Side-chain swaps in a nanobody designed against a bacterial DUF1353 protein

The starting design was a single-domain antibody (VHH) modelled against a bacterial DUF1353 domain-containing protein, with its three binding loops and part of its framework resting on a largely helical surface. All structures and binding effects described here were predicted by computation, not measured. Residues are numbered sequentially along each chain, not by an antibody scheme.

Target sequence: MKYRELRSYKYCLVEDEQRHVEIFENAHNDYISLNHGSLIIKVGFAWDGSSVPLKRFVPQWVYDFDKYCKIASLVHDSLCQLIREELLSKSHKWYIDELYRDMCIEGGMSKRRADFRYRVLRLAPDAGISIRRYPRGKIMEV

Starting nanobody sequence: DVQLVESGGGLVQPGGSLRLSCAASESDFGYYIFAWYRQGPGEQRELVAVISSEGRTKYADSVKGRFTISRDNAKNMVYLLMSNLRPEDTAVYYCNRKEREPWGQGTQVTVSS

Co-folded model of the target and the binder:
């Protein structure tokens, strides 16, 4: 995976990323294509690198060891964005969260730490995929 | 390093039932997502059913309401119960942790009168 660090989003892809996922539903937007389990994330896609909901309620180390989870967070953020845009059913969120754990383990994270991150994600299973939760109901910070 | 062995295939009549089994090695079975795939003659391998580490399931539309994926973490087993079988369900069925090498030999299911 090739990426560039950014100030606002932390990371941006500098080449396409392709990965297989076990999702039956097809979906696409300008940067993300999901077709018969083939996930393609195009150059220019930007993401936070942690994908952990409720970051202000968890210690920084829960989402800062992104050397193990950088690709995992890319995949998780992209699929969650398709759900936020109502292009992919939110019924897939349980799988997307478990896939994140699996990919962190493959990236070298211990199973105990990956399971803990997974449990944090599941405390708010709709966080990160709700339109009402993210941009427009929280304008007070602007 | 999980080794997967499929079994339980055979010849059945249309409308019949069959239970496929997938035996996993002694690795960390309980942490992993498992899936069943199938490949018909001259076709690409396709995803059929998925089961999470916690037992949540997903199914292809073509098999919803007829097939049931399950797991037994104590025995390191994944199952596919197939009901109301149709000729188009004829395929080699594979169990896999993810769509990755190596695939097992699979188990042949043939639905024919």
């Amino acid at each position: 995976m090739k990426y560039r660090e950014l100030r606002s989003y932390k990371y941006c892809l500098v080449e396409d990323e392709q990965r297989h996922v076990e999702i039956f539903e097809n979906a696409h937007n300008d940067y993300i294509s999901l077709n018969h389990g083939s996930l393609i994330i195009k150059v220019g896609f930007a993401w936070d690198g942690s994908s952990v909901p409720l970051k202000r309620f968890v210690p920084q180390w829960v989402y800062d060891f992104d050397k193990y989870c950088k690709i995992a967070s890319l995949v998780h953020d992209s699929l969650c964005q398709l759900i936020r845009e109502e292009l992919l059913s939110k019924s897939h969120k349980w799988y997307i969260d478990e896939l994140y754990r699996d990919m962190c383990i493959e990236g070298g994270m211990s199973k105990r730490r990956a399971d803990f991150r997974y449990r944090v994600l599941r405390l708010a299973p709709d966080a990160g995929i709700s339109i009402r939760r993210y941009p427009r109901g929280k304008i007070m910070e602007v | 390093d999980v080794q997967l062995v499929e079994s339980g295939g055979g010849l059945v009549q249309p409308g019949g039932s069959l239970r496929l089994s997938c035996a996993a090695s002694e690795s960390d079975f309980g942490y992993y997502i498992f899936a069943w795939y199938r490949q018909g003659p001259g076709e690409q391998r396709e995803l059929v059913a998925v089961i999470s580490s916690e037992g949540r399931t997903k199914y292809a539309d073509s098999v919803k309401g007829r097939f049931t994926i399950s797991r037994d973490n104590a025995k390191n087993m994944v199952y596919l119960l197939m009901s109301n079988l149709r000729p188009e369900d004829t395929a080699v069925y594979y169990c896999n942790r993810k769509e990755r090498e190596p695939w097992g030999q699979g188990t042949q299911v043939t639905v024919s009168s």

In CDR1, binder D28 formed a salt bridge with target K111, the Y31 backbone hydrogen-bonded to target R101, and I33 lay against target Y95 and E98. CDR2 sat near target W94, with binder S52 and S53 hydrogen-bonded to target E98. Binder framework residues Y37, L47 and A60 met the target loop carrying E22 and F24. In CDR3, binder R97 and K98 paired with target E106, while binder E99 touched target H20. Each variant was made from, and compared with, the best design so far, called the parent sequence.

With Y31F+V50G, the modelled interface deteriorated sharply, and no reliable binding pose emerged. Binder Y31 had rested against target K111 and bonded to target R101 through its backbone, while binder V50 in CDR2 had touched target E22. Phenylalanine removes only a hydroxyl, whereas glycine removes a whole side chain and loosens the backbone. V50G is thus a plausible cause, though it was not tested alone.

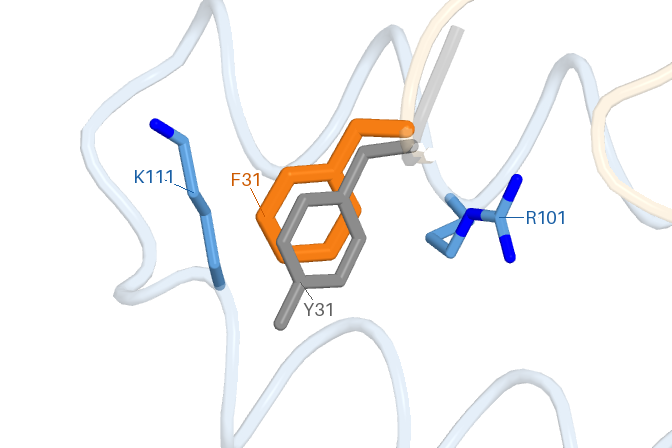
Y31F laid onto the earlier design's pose near target R101 and K111, with the old side chain in gray, the new one in orange and target residues in blue. Throughout, dashed lines are the polar contacts of just the one model drawn; the text counts only contacts that most of the models share.

E54D+K58S, both in CDR2, greatly improved the modelled interface. Binder K58 had bonded to the target E22 backbone and lain against target F24, W94 and Y95; serine kept only the F24 contact. Binder D54 remained near the like-charged target E98 but no longer reached target Y118, and binder S52 lost its bond to target E98. These losses do not explain the gain, although removing a long, charged side chain from an aromatic patch may have helped. This variant became the parent sequence.

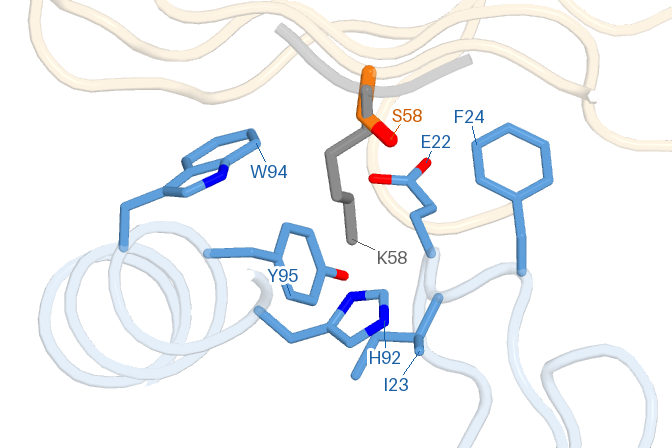
K58S with target E22, I23, F24, H92, W94 and Y95.

D28T+R100E caused a large deterioration, leaving the model without a dependable pose. In the parent sequence, binder D28 paired with target K111, and binder R100 in CDR3 with target E106. Threonine cannot form a salt bridge, and glutamate would be expected to repel the acidic partner that arginine had attracted. Either change could have contributed.

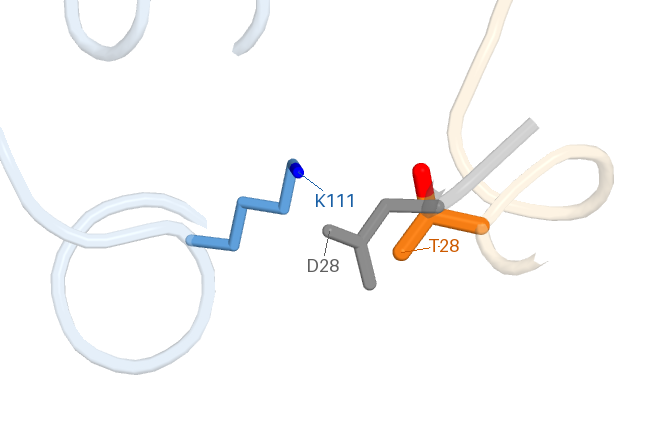
D28T beside target K111.

The modelled interface also deteriorated steeply with Y31L+R100G, for which no convincing complex was obtained. Binder Y31 had lain among target R101, I105, K111 and D115, where a branched leucine might fit differently from a flat ring. Glycine at binder position 100 removed the charge that had paired with target E106 and probably made CDR3 more flexible.

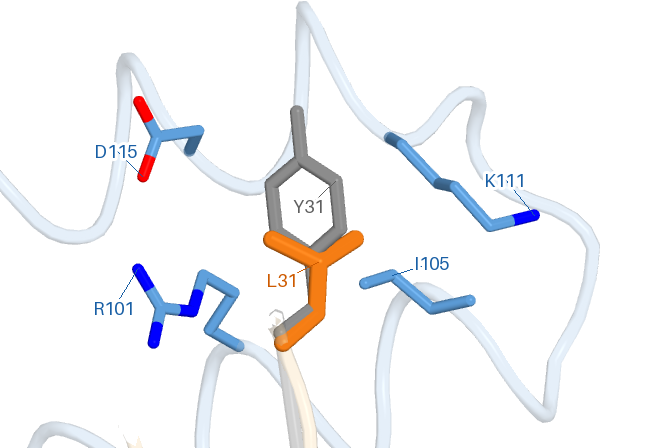
Y31L laid onto the earlier design's pose, with target R101, I105, K111 and D115.

R97K+E99H left the modelled interface about the same, and the parent sequence was kept. Binder R97 had formed salt bridges with target D102 and E106, but lysine made no lasting contact, and neighbouring binder K98 lost its bridge to target D102. Binder H99 touched target H20 as glutamate had. Those particular bridges therefore seemed dispensable, at least while the positive charge remained.

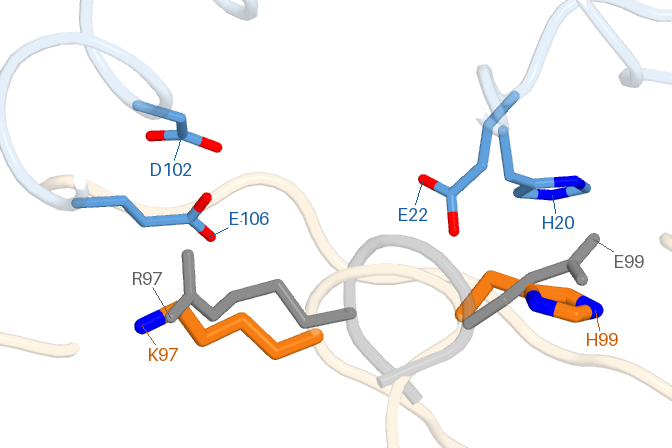
R97K and E99H with target H20, E22, D102 and E106.

R97N alone made the modelled interface deteriorate severely, and the nanobody could no longer be placed with confidence. Asparagine is short and neutral, so it cannot replace the salt bridges to target D102 and E106. Since lysine had been tolerated without such bridges, the likelier requirement was a long, positively charged side chain near this acidic surface.

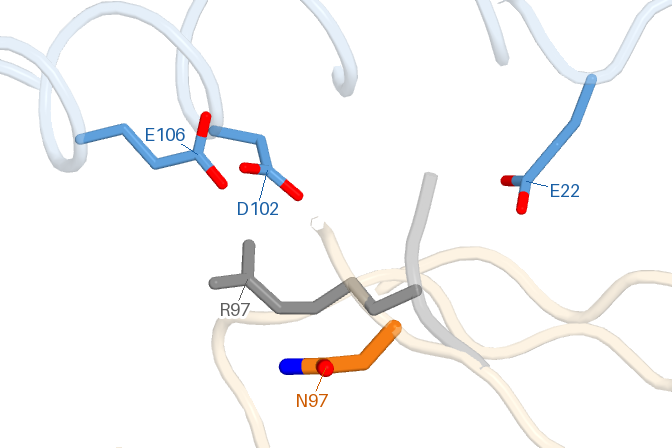
R97N laid onto the earlier design's pose, with target E22, D102 and E106.

For D28Q+R100N, the result was a marked deterioration of the modelled interface. Binder Q28 still met target K111, through a hydrogen bond instead of a salt bridge, and binder E26 and Y32 gained polar contacts with that lysine. Binder N100, however, gave up the bridge to target E106 and only grazed it and target R19. Binder R97 and K98 lost their bridges to target D102, and K98 its backbone bond to target E22. The damage thus appeared to centre on CDR3, which suggests R100N as the costlier swap without isolating it.

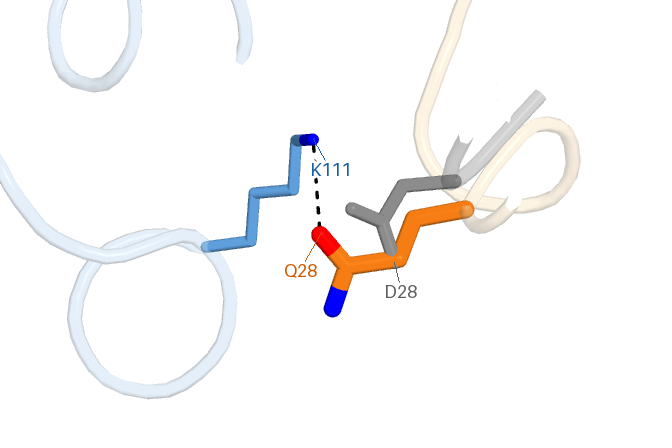
D28Q beside target K111.

Y32E+S53L deteriorated the modelled interface heavily, and no trustworthy pose was found. Binder Y32 in CDR1 had rested against target D102 and I105, so glutamate would put a negative charge beside an aspartate. Binder S53 had hydrogen-bonded to target E98 and R101, a polar site poorly suited to a larger side chain with no hydroxyl. Both swaps offered plausible reasons for the loss.

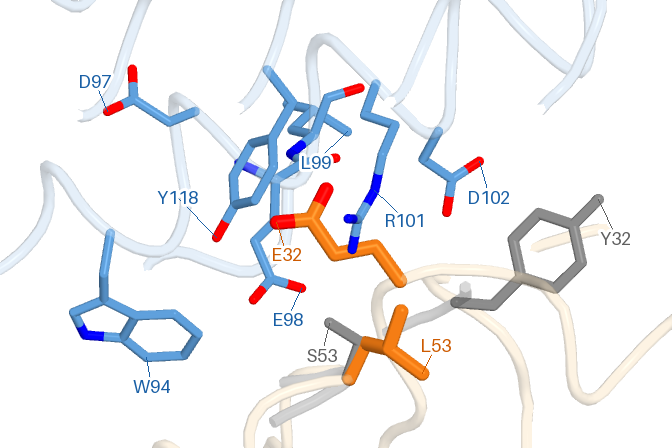
Y32E and S53L laid onto the earlier design's pose, with target W94, D97, E98, L99, R101, D102 and Y118.

With D54E+K98R, the modelled interface improved. Restoring the longer glutamate at binder position 54 gave a hydrogen bond to target Y118, although it stayed close to target E98. Binder R98 preserved the salt bridges to target D102 and E106, the backbone bond to target E22 and the contact with target L99, and now also lay against E22. Binder S52 and E99 gained hydrogen bonds to target E98 and H20, respectively, while binder Y32 drew away from target I105. Arginine's broad charged group may suit this acidic cluster, but the credit could not be divided. Both swaps entered the parent sequence.

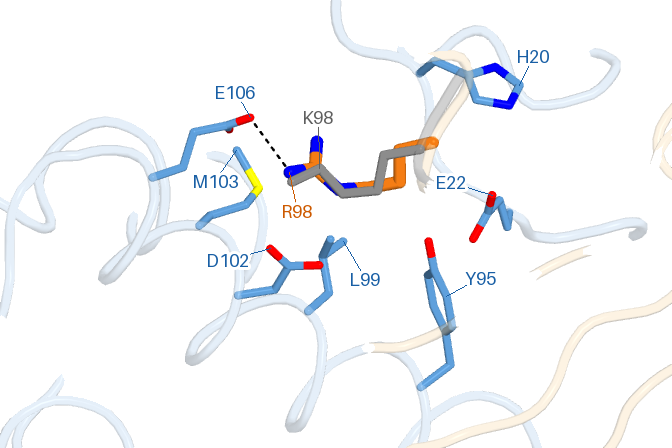
K98R with target H20, E22, Y95, L99, D102, M103 and E106.

Y31V+S52Y produced no appreciable change in the modelled interface and was not carried forward. Binder V31 touched target I105 and K111 but lacked the backbone bond to target R101. Binder Y52 traded serine's hydrogen bond to target E98 for broader contact with target W94, Y95 and E98. Nearby, binder Y32 and I33 gained contacts, while binder V50, E54 and R98 lost some. Gains and losses may have cancelled.

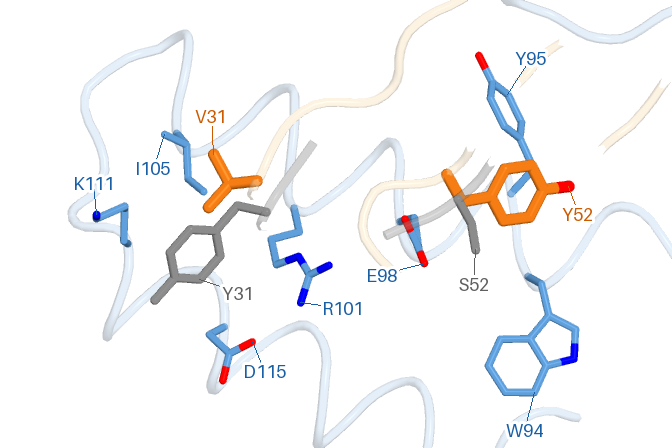
Y31V and S52Y with target W94, Y95, E98, R101, I105, K111 and D115.

A large deterioration followed S53E+Y59R, with no credible pose for the complex. Binder Y59 in CDR2 had only brushed target F24, whereas binder S53 had been bonded to target E98 and R101. Glutamate would bring bulk and like charge against target E98. Together with the leucine variant, this suggested a need for a small polar residue at position 53, although both tests included a second swap.

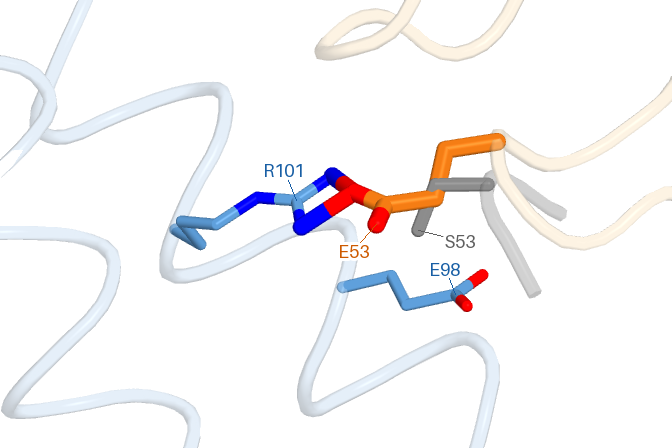
S53E with target E98 and R101.

The single swap S52G improved the modelled interface. Binder S52 had touched target W94 and hydrogen-bonded to target E98, while glycine made little contact with either. Binder E54, however, was no longer close to the like-charged target E98, and binder R100 gained a salt bridge to target D102. Glycine may have let CDR2 settle into a less repulsive arrangement; given the earlier tolerance of tyrosine, simple crowding seems less likely. S52G was added to the parent sequence.

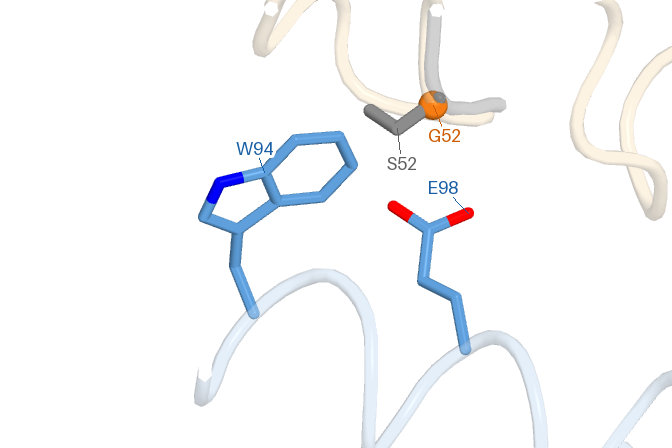
S52G with target W94 and E98.

Under A35I+R97G, the modelled interface deteriorated strongly and the pose shifted. Binder I35, at the end of CDR1, pressed against target E22, which alanine had hardly reached. Binder G97 lost the salt bridge to target D102. Binder Y37 and R98 also lost contacts with target E22, and binder R100 its bridge to target E106. The result agreed with the need for a long, basic residue at position 97, though isoleucine's bulk may have contributed.

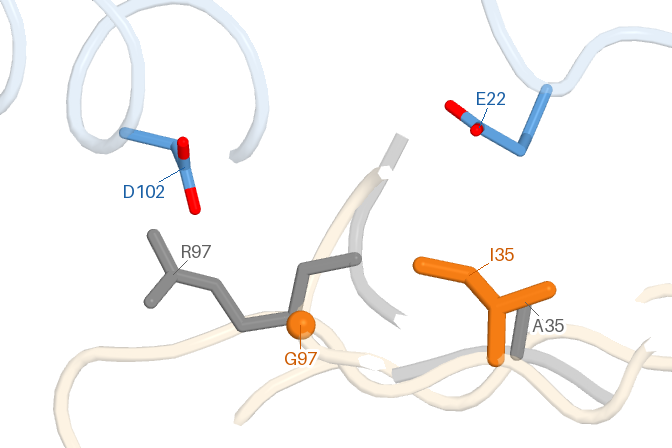
A35I and R97G with target E22 and D102.

The modelled interface was essentially unchanged by Y31S+Y32F, so the parent sequence stood. Binder S31 touched target R101 but lost the backbone bond to it and the contacts with target K111 and D115. Binder F32 sat more closely against target D102 and I105, and binder I33 gained contacts with target L99 and D102. Against this, binder E54 again approached target E98, binder E99 lost its bond to target H20, and binder E26 and D28 lost their bridges to target K111. CDR1 apparently had more than one workable arrangement.

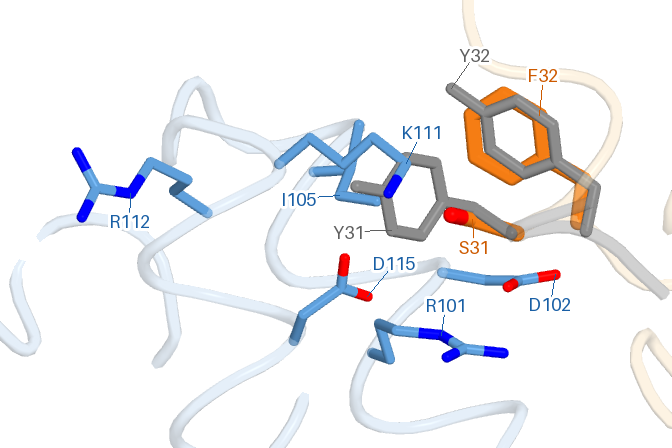
Y31S and Y32F with target R101, D102, I105, K111, R112 and D115.

E99L neither improved nor worsened the modelled interface appreciably, and was not retained. Leucine at this CDR3 position still lay against target H20 but could not hydrogen-bond to it, while binder E54 gained contact with target Y118. As with the histidine variant, the position seemed to need no particular charge.

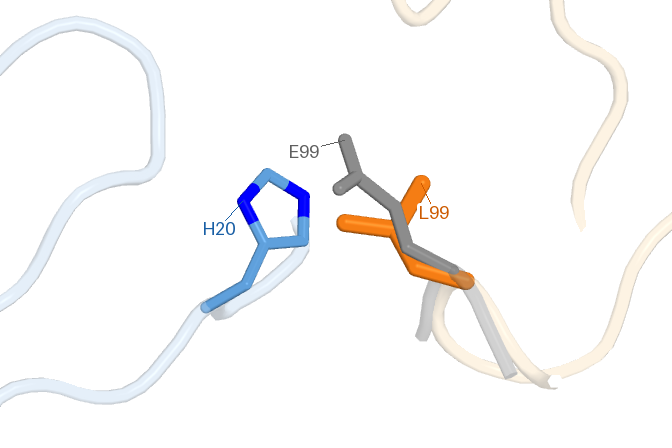
E99L beside target H20.

After S27D+T57I, the modelled interface held steady and the parent sequence remained. Neither serine nor aspartate at binder position 27 in CDR1 made a persistent contact, and isoleucine at binder position 57 in CDR2 only skimmed target W94, as threonine had. Both positions were probably too peripheral to matter much.

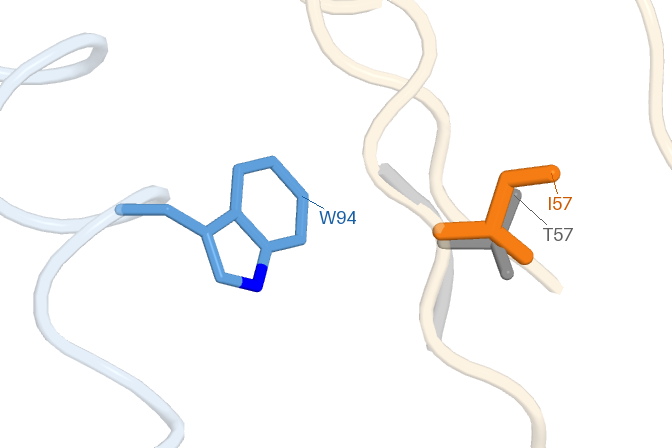
T57I beside target W94.

S27L+N96S likewise made little difference to the modelled interface and was not adopted. Binder position 27 again stayed clear of the target, and binder S96 in CDR3 lost asparagine's faint contact with target E22. The backbone bond to target E22 passed from binder R98 to binder E99, and binder R100 lost its bridge to target D102, among other small rearrangements.

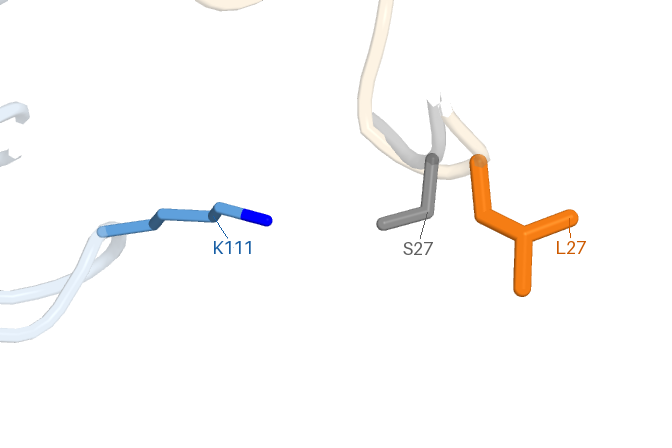
S27L with target K111.

The best design overall was the S52G variant, which differed from the start by S52G+K58S+K98R, position 54 having returned to glutamate. Its modelled interface was greatly improved over the starting one and was predicted with confidence.

Final nanobody sequence: DVQLVESGGGLVQPGGSLRLSCAASESDFGYYIFAWYRQGPGEQRELVAVIGSEGRTSYADSVKGRFTISRDNAKNMVYLLMSNLRPEDTAVYYCNRREREPWGQGTQVTVSS

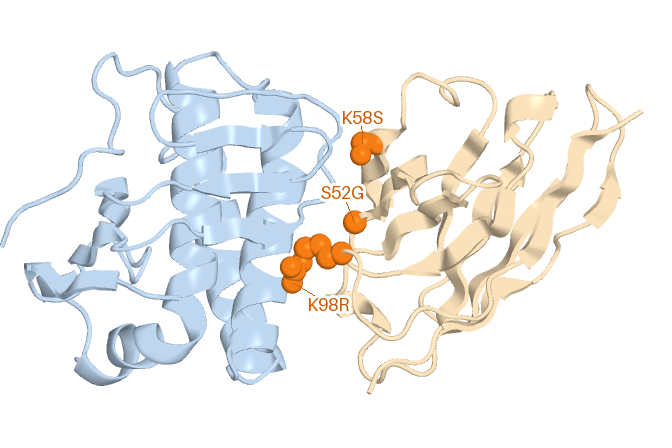
The whole final complex, with the target in pale blue, the binder in pale orange and the side chains that differ from the start as orange spheres.

For this target, the predictions favor a basic CDR3 facing the acidic target residues D102 and E106: arginine or lysine at binder position 97, and arginine at 98 and 100. Every variant that removed the positive charge at 97 or 100 deteriorated sharply, although only R97N did so as a lone swap. In CDR2, they favor glycine at 52, serine at 53 to bond with target E98 and R101, and serine rather than lysine at 58 beside target F24. Binder E54 was best placed away from target E98, meeting target Y118 and R119 in the final model.

Binder Y37, L47, V50 and A60 covered the target E22 to F24 loop, and binder I33 lay against target Y95 and E98, so these uncharged side chains appear worth keeping. Binder E26 and D28 complemented target K111, though their bridges were not indispensable, and positions 27, 31, 57, 96 and 99 each tolerated some change. Besides loss of CDR3's positive charge, the predictions caution against bulky or acidic residues at 53, glutamate at 32 and glycine at 50, with the reservation that each was tested only alongside another swap.